Mutating a nanobody against a DUF5615 protein

The surface covered by this nanobody consisted of one face of a helix, the loop leading into it, and a neighboring loop that runs into a strand. The patch mixed hydrophobic and charged side chains with exposed backbone, and it belonged to a DUF5615 domain-containing protein from Terriglobia. Every structure and binding outcome described here was computed, and nothing was measured.

Target sequence: MIALLLDQGLAPGAAAILRERGFDAIHVIEIGLDRADDSDILAAARLQNRTCVTLDHDFHTHLAVAGQGRPSVILLRIEGLVAAEQADLIGSICINCDALLTEGAAVSADGRSLRVRRLPLR

Starting nanobody: EVQLVESGGGQVETGGSLRLSCQASGSISSIHRRAWFRQRPGKEREFVATIFDVFDITTYGSSVKGRFTISRDNAKSTVYLQMNSLKPEDTAVYYCYAYSGSRKSWGQGTQVTVSS

Here is the predicted structure of the unmutated complex.
């Protein structure tokens, strides 16, 4: 099962809901990274072998510059979600994309479809 | 542009059921998320239920989970909210909502009144 690190763009409540459902999920506020830059969050996720979850489109740029096969990233491209909606969408992506996220992937979701790119990005 | 029209509101006794419908027209192929919100008297608009196209994911607000069901009929471009075991606290104007990329569309609302 994929371990998750939710960035400051996501509700802390989404991590709590995911944990109630059996996911290993933490929010950056829980580990003192609530004011960290994207690169610091990616580094923490990689060191802890966690998939990073974000709303920030700039994560693709950071992944490309890093040129690394980890961490996997889930980018949610939809605004205005409450914590429960975030948790449901993230959990479903983890279940349906488990092998890809384990191997190293960037997954982008807009509520309608998924786009998957294997890491590293060029 | 997306236009949303709600129907099915009305009065019902505590413990009763109603089914709301929301039909979409216009640029419906771009819709990512369909949802229901409600505004109870003197309260802010609050989340009720949503349905995503991806994996047919549904999500419910804690106050309605287990009693309300959101569903869709893509052939009719319609989303439904089945409301069972209604309580006086469910009295509200119910709004249909659609998200299509950066655009947010709201219906005009339909009144649901649950009498004790």
């Amino acid at each position: 099962m994929i371990a998750l690190l939710l960035d400051q763009g996501l509700a802390p409540g989404a991590a709590a809901i995911l944990r109630e459902r059996g996911f290993d999920a933490i929010h950056v506020i829980e580990i003192g990274l609530d004011r960290a830059d994207d690169s610091d969050i990616l580094a923490a996720a990689r060191l802890q072998n966690r998939t990073c979850v974000t709303l920030d489109h700039d994560f693709h740029t950071h992944l490309a510059v890093a040129g690394q096969g980890r961490p996997s990233v889930i980018l949610l491209r939809i605004e205005g979600l409450v914590a429960a909606e975030q948790a449901d969408l993230i959990g479903s992506i983890c279940i349906n994309c488990d092998a890809l996220l384990t191997e190293g992937a960037a997954v982008s979701a807009d509520g309608r479809s998924l786009r998957v790119r294997r890491l590293p990005l060029r | 542009e997306v236009q949303l029209v709600e129907s099915g509101g009305g009065q019902v006794e505590t413990g009763g059921s109603l089914r709301l419908s929301c039909q979409a027209s216009g640029s419906i192929s771009s819709i990512h998320r369909r949802a229901w919100f409600r505004q109870r008297p003197g309260k802010e608009r609050e989340f009720v239920a949503t349905i995503f196209d991806v994996f047919d994911i549904t999500t419910y607000g804690s106050s309605v989970k287990g009693r309300f069901t959101i569903s869709r009929d893509n052939a009719k471009s319609t989303v439904y909210l089945q409301m069972n075991s209604l309580k006086p606290e469910d009295t509200a104007v119910y709004y249909c909502y659609a998200y299509s990329g950066s655009r947010k569309s709201w219906g005009q609302g339909t009144q649901v009144t649950v009498s004790s």

Residues are numbered sequentially along each chain, without an antibody numbering scheme. A script chose the mutations and made each variant from the parent sequence, meaning the best design up to that point.

The F55H variant was predicted to bind far worse than the starting nanobody. F55, in the binder's CDR2 loop, had rested against S92, I93, N96 and L114 of the target. With histidine there, the nanobody could not be placed reliably. A smaller, more polar ring was probably a poor match for this partly hydrophobic spot.

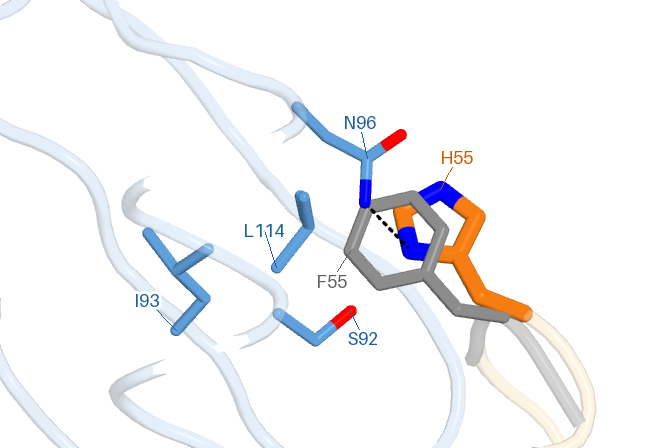
F55H is shown with the old side chain in gray, the new one in orange, and target residues S92, I93, N96 and L114 in blue. Each close-up shows one of several predicted models, with close polar atoms joined by dashes; the text counts only contacts that most of the models share.

F52G, also in CDR2, had a strongly negative predicted effect. The phenylalanine had lain against the target's L81, E85 and G111, and the variant had no dependable binding pose. Glycine removes the whole side chain and loosens the backbone, and either change could have contributed.

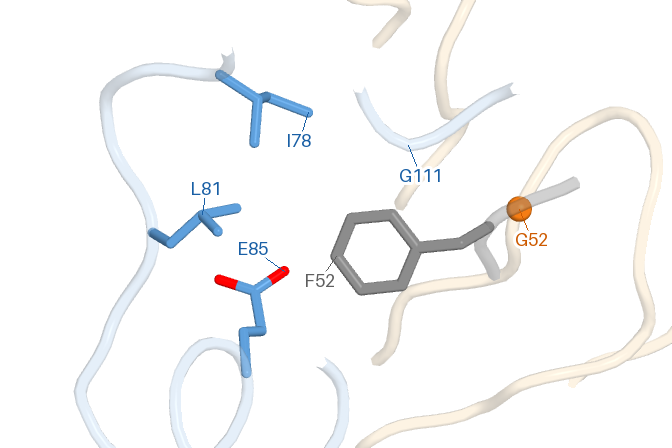
F52G is overlaid on the parent's pose beside target residues I78, L81, E85 and G111.

V54I, in the same loop, was predicted to stabilize the complex and became part of the parent sequence. Both residues made a backbone-to-backbone hydrogen bond with the target's G111 and packed along G111, R112, S113 and L114. Isoleucine keeps valine's branched shape and adds a carbon, so it may have filled the same space more snugly.

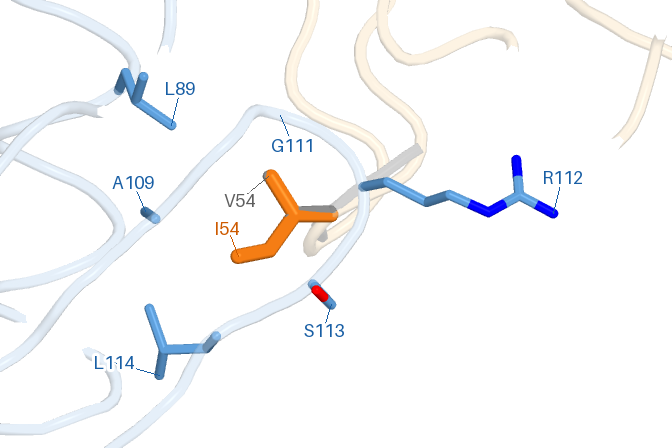
V54I is shown with target residues L89, G111, R112, S113 and L114.

With Y99F in CDR3, the nanobody was expected to be a weaker binder. The ring touched the target's I78 with or without its hydroxyl, although elsewhere the binder's F55 lost contact with target I93. The local contacts did not explain the preference for tyrosine.

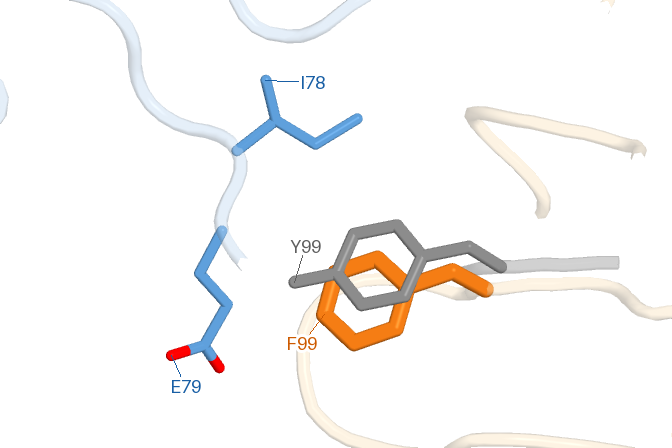
Y99F appears next to target residues I78 and E79.

The CDR2 mutation D53N was predicted to destabilize the complex. Asparagine kept the backbone hydrogen bond to target G111 and the packing against R112, but as a neutral residue it could not retain aspartate's salt bridge to that arginine. Losing the charge pair was a plausible cost in this parent. The binder's F55 also came away from target I93.

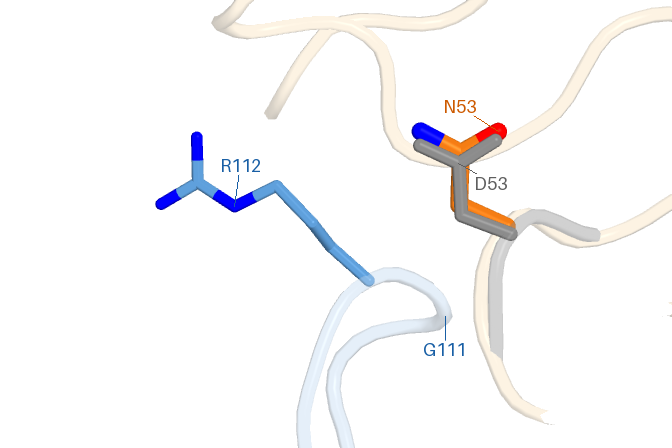
D53N is shown with target residues G111 and R112.

For F52I, the predicted effect was negative. In this parent the phenylalanine reached I78, L81, E85 and G111 of the target, whereas isoleucine reached only G111. The binder's H32 also shifted its packing from target D110 to G111. The shorter, branched side chain seemed unable to span the surface that the ring had covered.

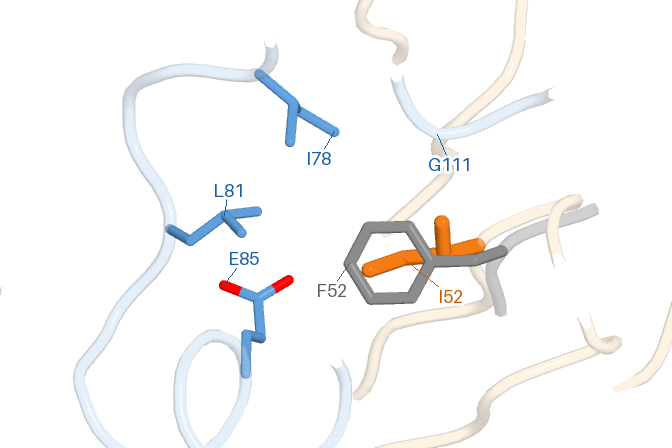
F52I appears among target residues I78, L81, E85 and G111.

H32D and R33K were made together in CDR1, and the variant was predicted to bind better. The binder's H32 had leaned on target D110 and R112. Aspartate instead packed against I78, D110 and G111, hydrogen-bonded to the G111 backbone and formed a salt bridge with R112, though it also sat near the like charge of D110. At binder position 33, lysine kept arginine's salt bridge to target E85 and its contact with L81, but no longer reached I78.

Nearby, a backbone hydrogen bond to target R112 passed from the binder's S29 to S30, and the binder's F55 lost touch with target I93. The new polar contacts may have outweighed the repulsion, but neither mutation was tested alone, so neither could take the credit. Both were carried forward.

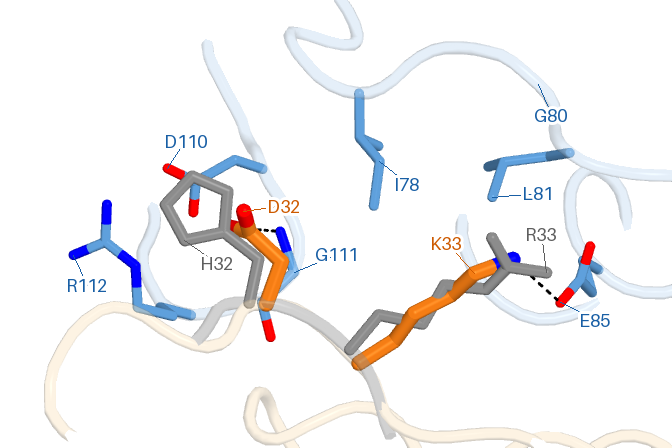
H32D and R33K are shown with target residues I78, L81, E85, D110, G111 and R112.

D53T was expected to give a stronger binder, and it joined the parent sequence. Threonine made the same backbone hydrogen bond to target G111 and the same contact with R112, so the contacts offered no clear reason for the gain. Unlike in the D53N comparison, however, the binder's D53 no longer had a salt bridge to lose. Its charge may have become dispensable once D32 had brought another acidic side chain to the area.

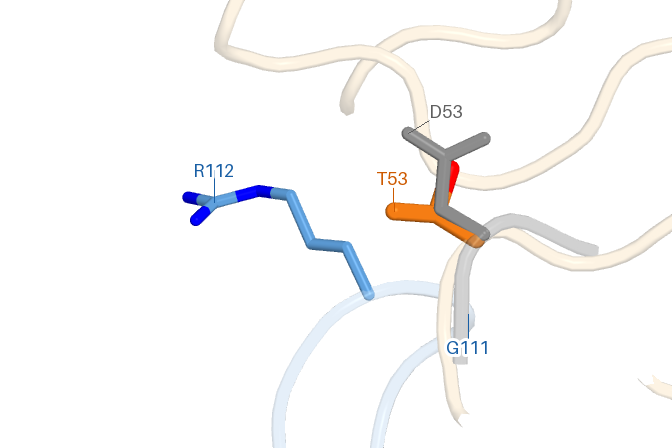
D53T appears beside target residues G111 and R112.

F52Y was predicted to destabilize the complex severely. Phenylalanine had packed against the target's L81 and E85, and adding a hydroxyl left the nanobody without a convincing pose. One possibility is that the site had neither room nor a hydrogen-bonding partner for a polar group at the tip of the ring.

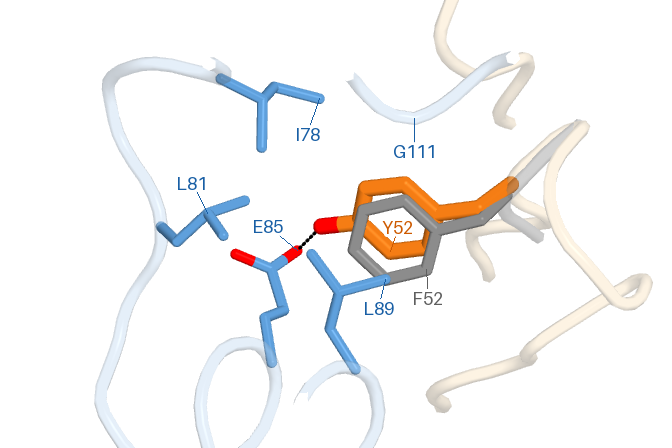
F52Y is shown with target residues I78, L81, E85, L89 and G111.

The F52L variant was predicted to bind worse. Leucine touched the target's L89 in place of L81 and E85. Around it, the binder's D32 gained packing against target R112 but lost its contact with I78 and its hydrogen bond to G111, while the binder's K33 came off target L81. Hydrophobicity alone appeared insufficient, and the flat ring may also have helped to seat CDR1.

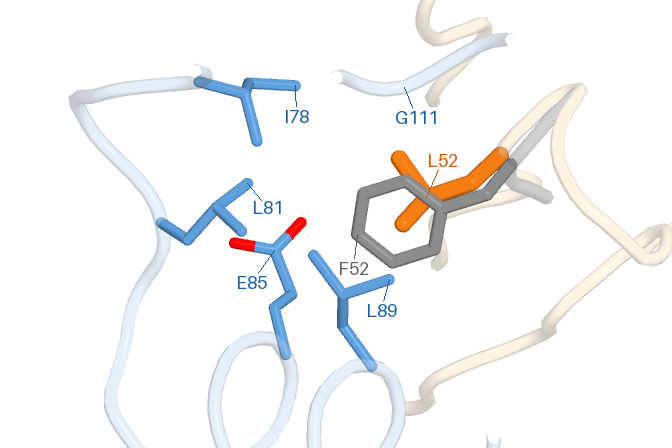
F52L appears among target residues I78, L81, E85, L89 and G111.

I54V, a return to the starting residue, had a negative predicted effect. Valine held the backbone hydrogen bond and still lay along target G111, R112 and S113, but it fell short of L114. The hydrogen bond from the binder's D32 to target G111 also disappeared. This supported the idea that isoleucine's extra reach was useful, and I54 stayed.

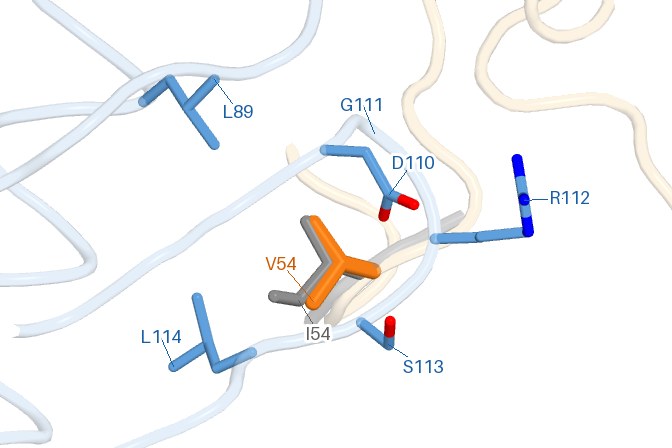
I54V is shown with target residues G111, R112, S113 and L114.

R34M, in CDR1, was predicted to stabilize the complex and was kept in the parent sequence. Neither arginine nor methionine made a consistent contact with the target, so the interface did not explain the result. An indirect effect on the nanobody's own packing or charge was possible.

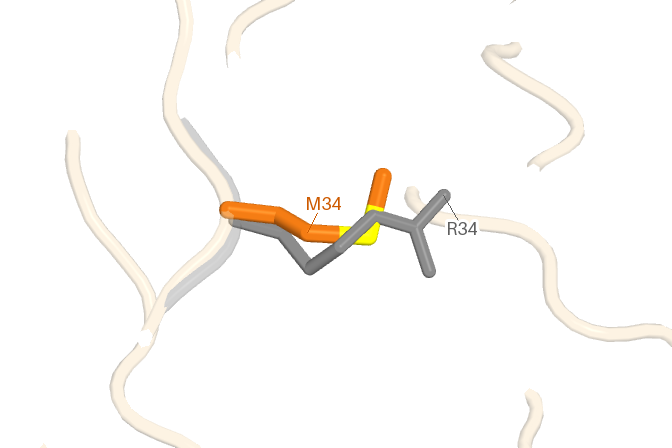
R34M is shown with no target residue close enough to be drawn.

F52I was then made in the updated parent, where it was expected to give a much weaker binder. The ring's contacts with target L81 and E85 gave way to a contact with G111 alone. The intervening mutations had not made isoleucine acceptable, presumably because it still could not cover the same surface.

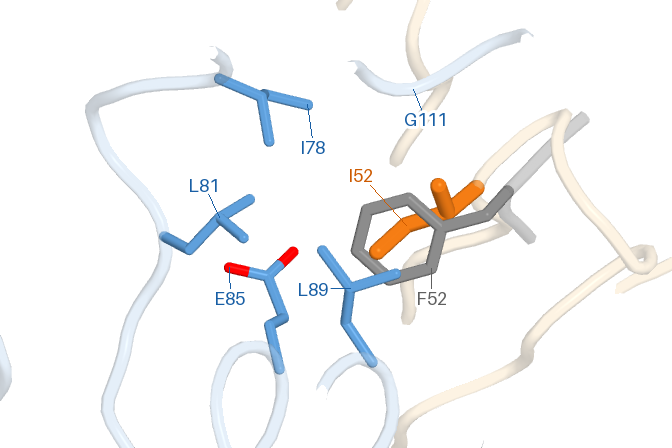
F52I is shown beside target residues I78, L81, E85, L89 and G111.

The predicted effect of S30T in CDR1 was roughly neutral, and the parent sequence kept serine. Both residues hydrogen-bonded to the target's R112 through their backbone. Because that bond did not involve the binder's side chain, an added methyl group probably had little to change.

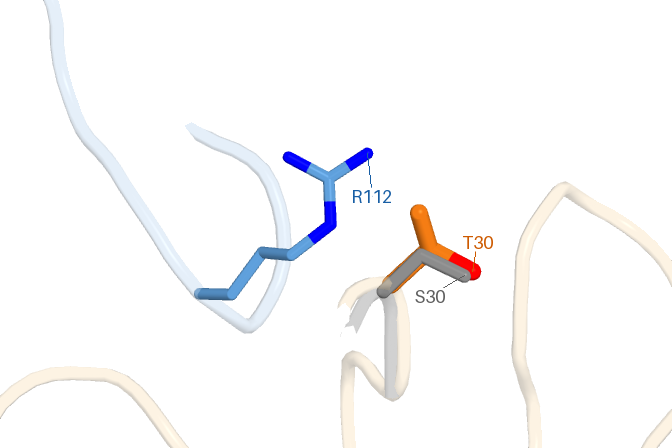
S30T appears next to target residue R112.

With F52Q, the nanobody was predicted to bind far worse. Where phenylalanine had sat against target L81 and E85, glutamine yielded no trustworthy arrangement of the two proteins. A flexible polar side chain was probably a poor substitute for a rigid nonpolar face.

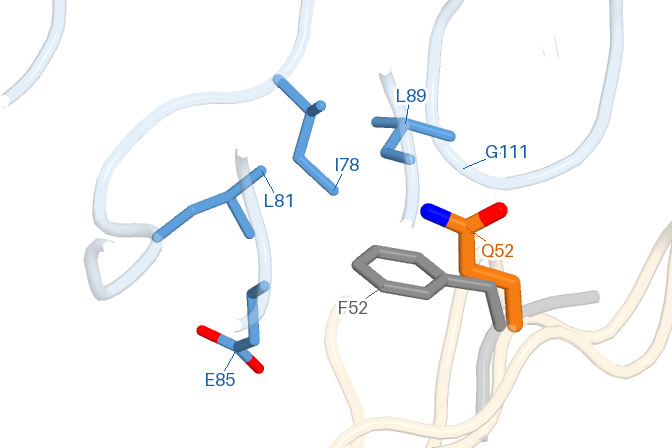
F52Q is overlaid on the parent's pose with target residues I78, L81, E85, L89 and G111.

T59H, in CDR2, had a large negative predicted effect. Threonine had fitted against A84, E85 and D88 on the target helix and hydrogen-bonded to D88. Histidine kept a hydrogen bond to D88 but packed only against A84. The binder's framework residue F47 also lost target V82 and E85, and its K33 lost target L81, although its F55 gained a contact with target S92. The bulkier ring may have pushed this side of the nanobody away from the helix.

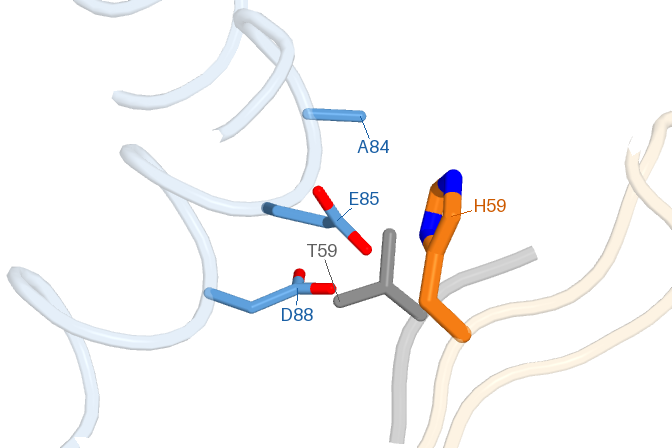
T59H is shown with target residues A84, E85 and D88.

The T53W variant was predicted to bind about as well as the parent sequence, which retained threonine. Despite its size, tryptophan preserved the backbone hydrogen bond to target G111 and the packing against R112, and it found no new partners. The extra bulk may simply have faced solvent.

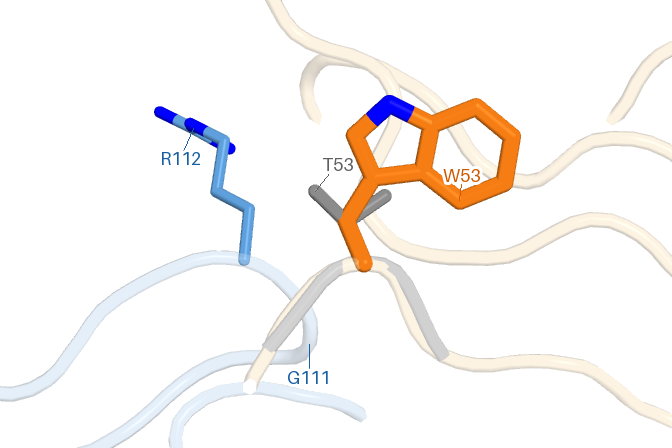
T53W appears beside target residues G111 and R112.

Together, F52Y and F55V were predicted to destabilize the complex greatly. The binder's F52 had covered target L81 and E85, and its F55 had covered target N96 and L114. With both replaced, the binding geometry was too uncertain to interpret. F52Y had already been very damaging alone in an earlier parent, so the contribution of F55V remained unknown.

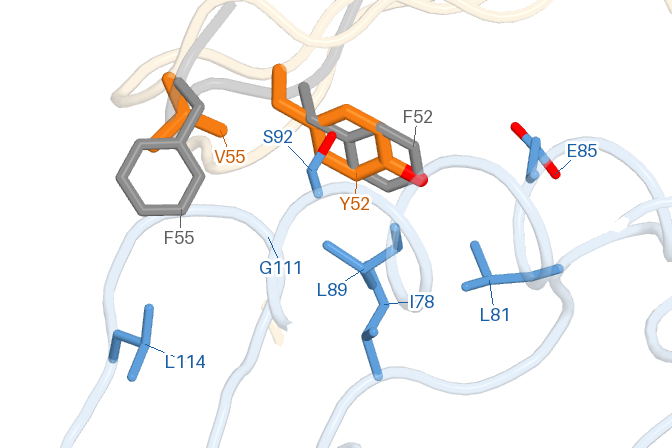
F52Y and F55V are overlaid on the parent's pose with target residues L81, E85, L89, S92 and L114.

The best design overall was the parent sequence established by R34M. It carried H32D, R33K, R34M, D53T and V54I, had a confidently modelled interface, and was predicted to bind far better than the starting nanobody.

Final nanobody: EVQLVESGGGQVETGGSLRLSCQASGSISSIDKMAWFRQRPGKEREFVATIFTIFDITTYGSSVKGRFTISRDNAKSTVYLQMNSLKPEDTAVYYCYAYSGSRKSWGQGTQVTVSS

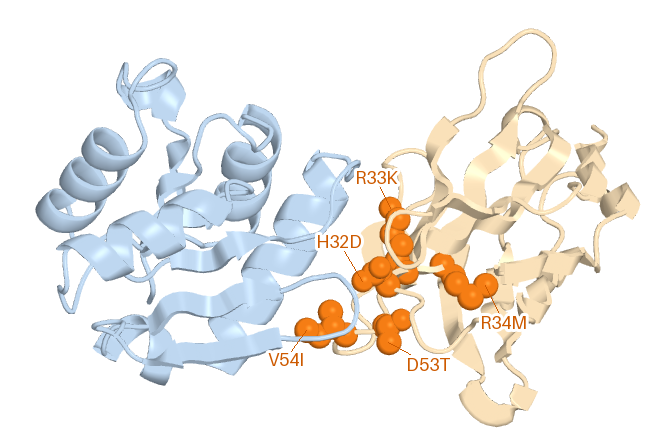
The whole final complex shows the target in pale blue, the binder in pale orange, and the side chains that differ from the start as orange spheres.

Against this target, the predictions favored an interface carried mainly by CDR2. They preferred phenylalanine at binder position 52, over target L81 and E85, to every replacement tried. They also favored isoleucine at 54, lying along target G111 to L114, phenylalanine at 55 near target L114, and a compact threonine at 59, hydrogen-bonded to target D88. The backbone at binder positions 53 and 54 paired with target G111, while the side chain at 53 had room to vary in size.

Outside CDR2, the predictions favored aspartate at 32 together with lysine at 33, the former hydrogen-bonded to target G111 and the latter salt-bridged to target E85. The salt bridge from the binder's D32 to target R112 was absent from the final model, making it a less certain feature to design around. Tyrosine at binder position 99 and methionine at 34 were preferred for reasons the contacts left open. The changes the predictions most clearly argued against were any of the tested departures from the plain aromatic ring at 52, a polar histidine at 55, and a bulky one at 59.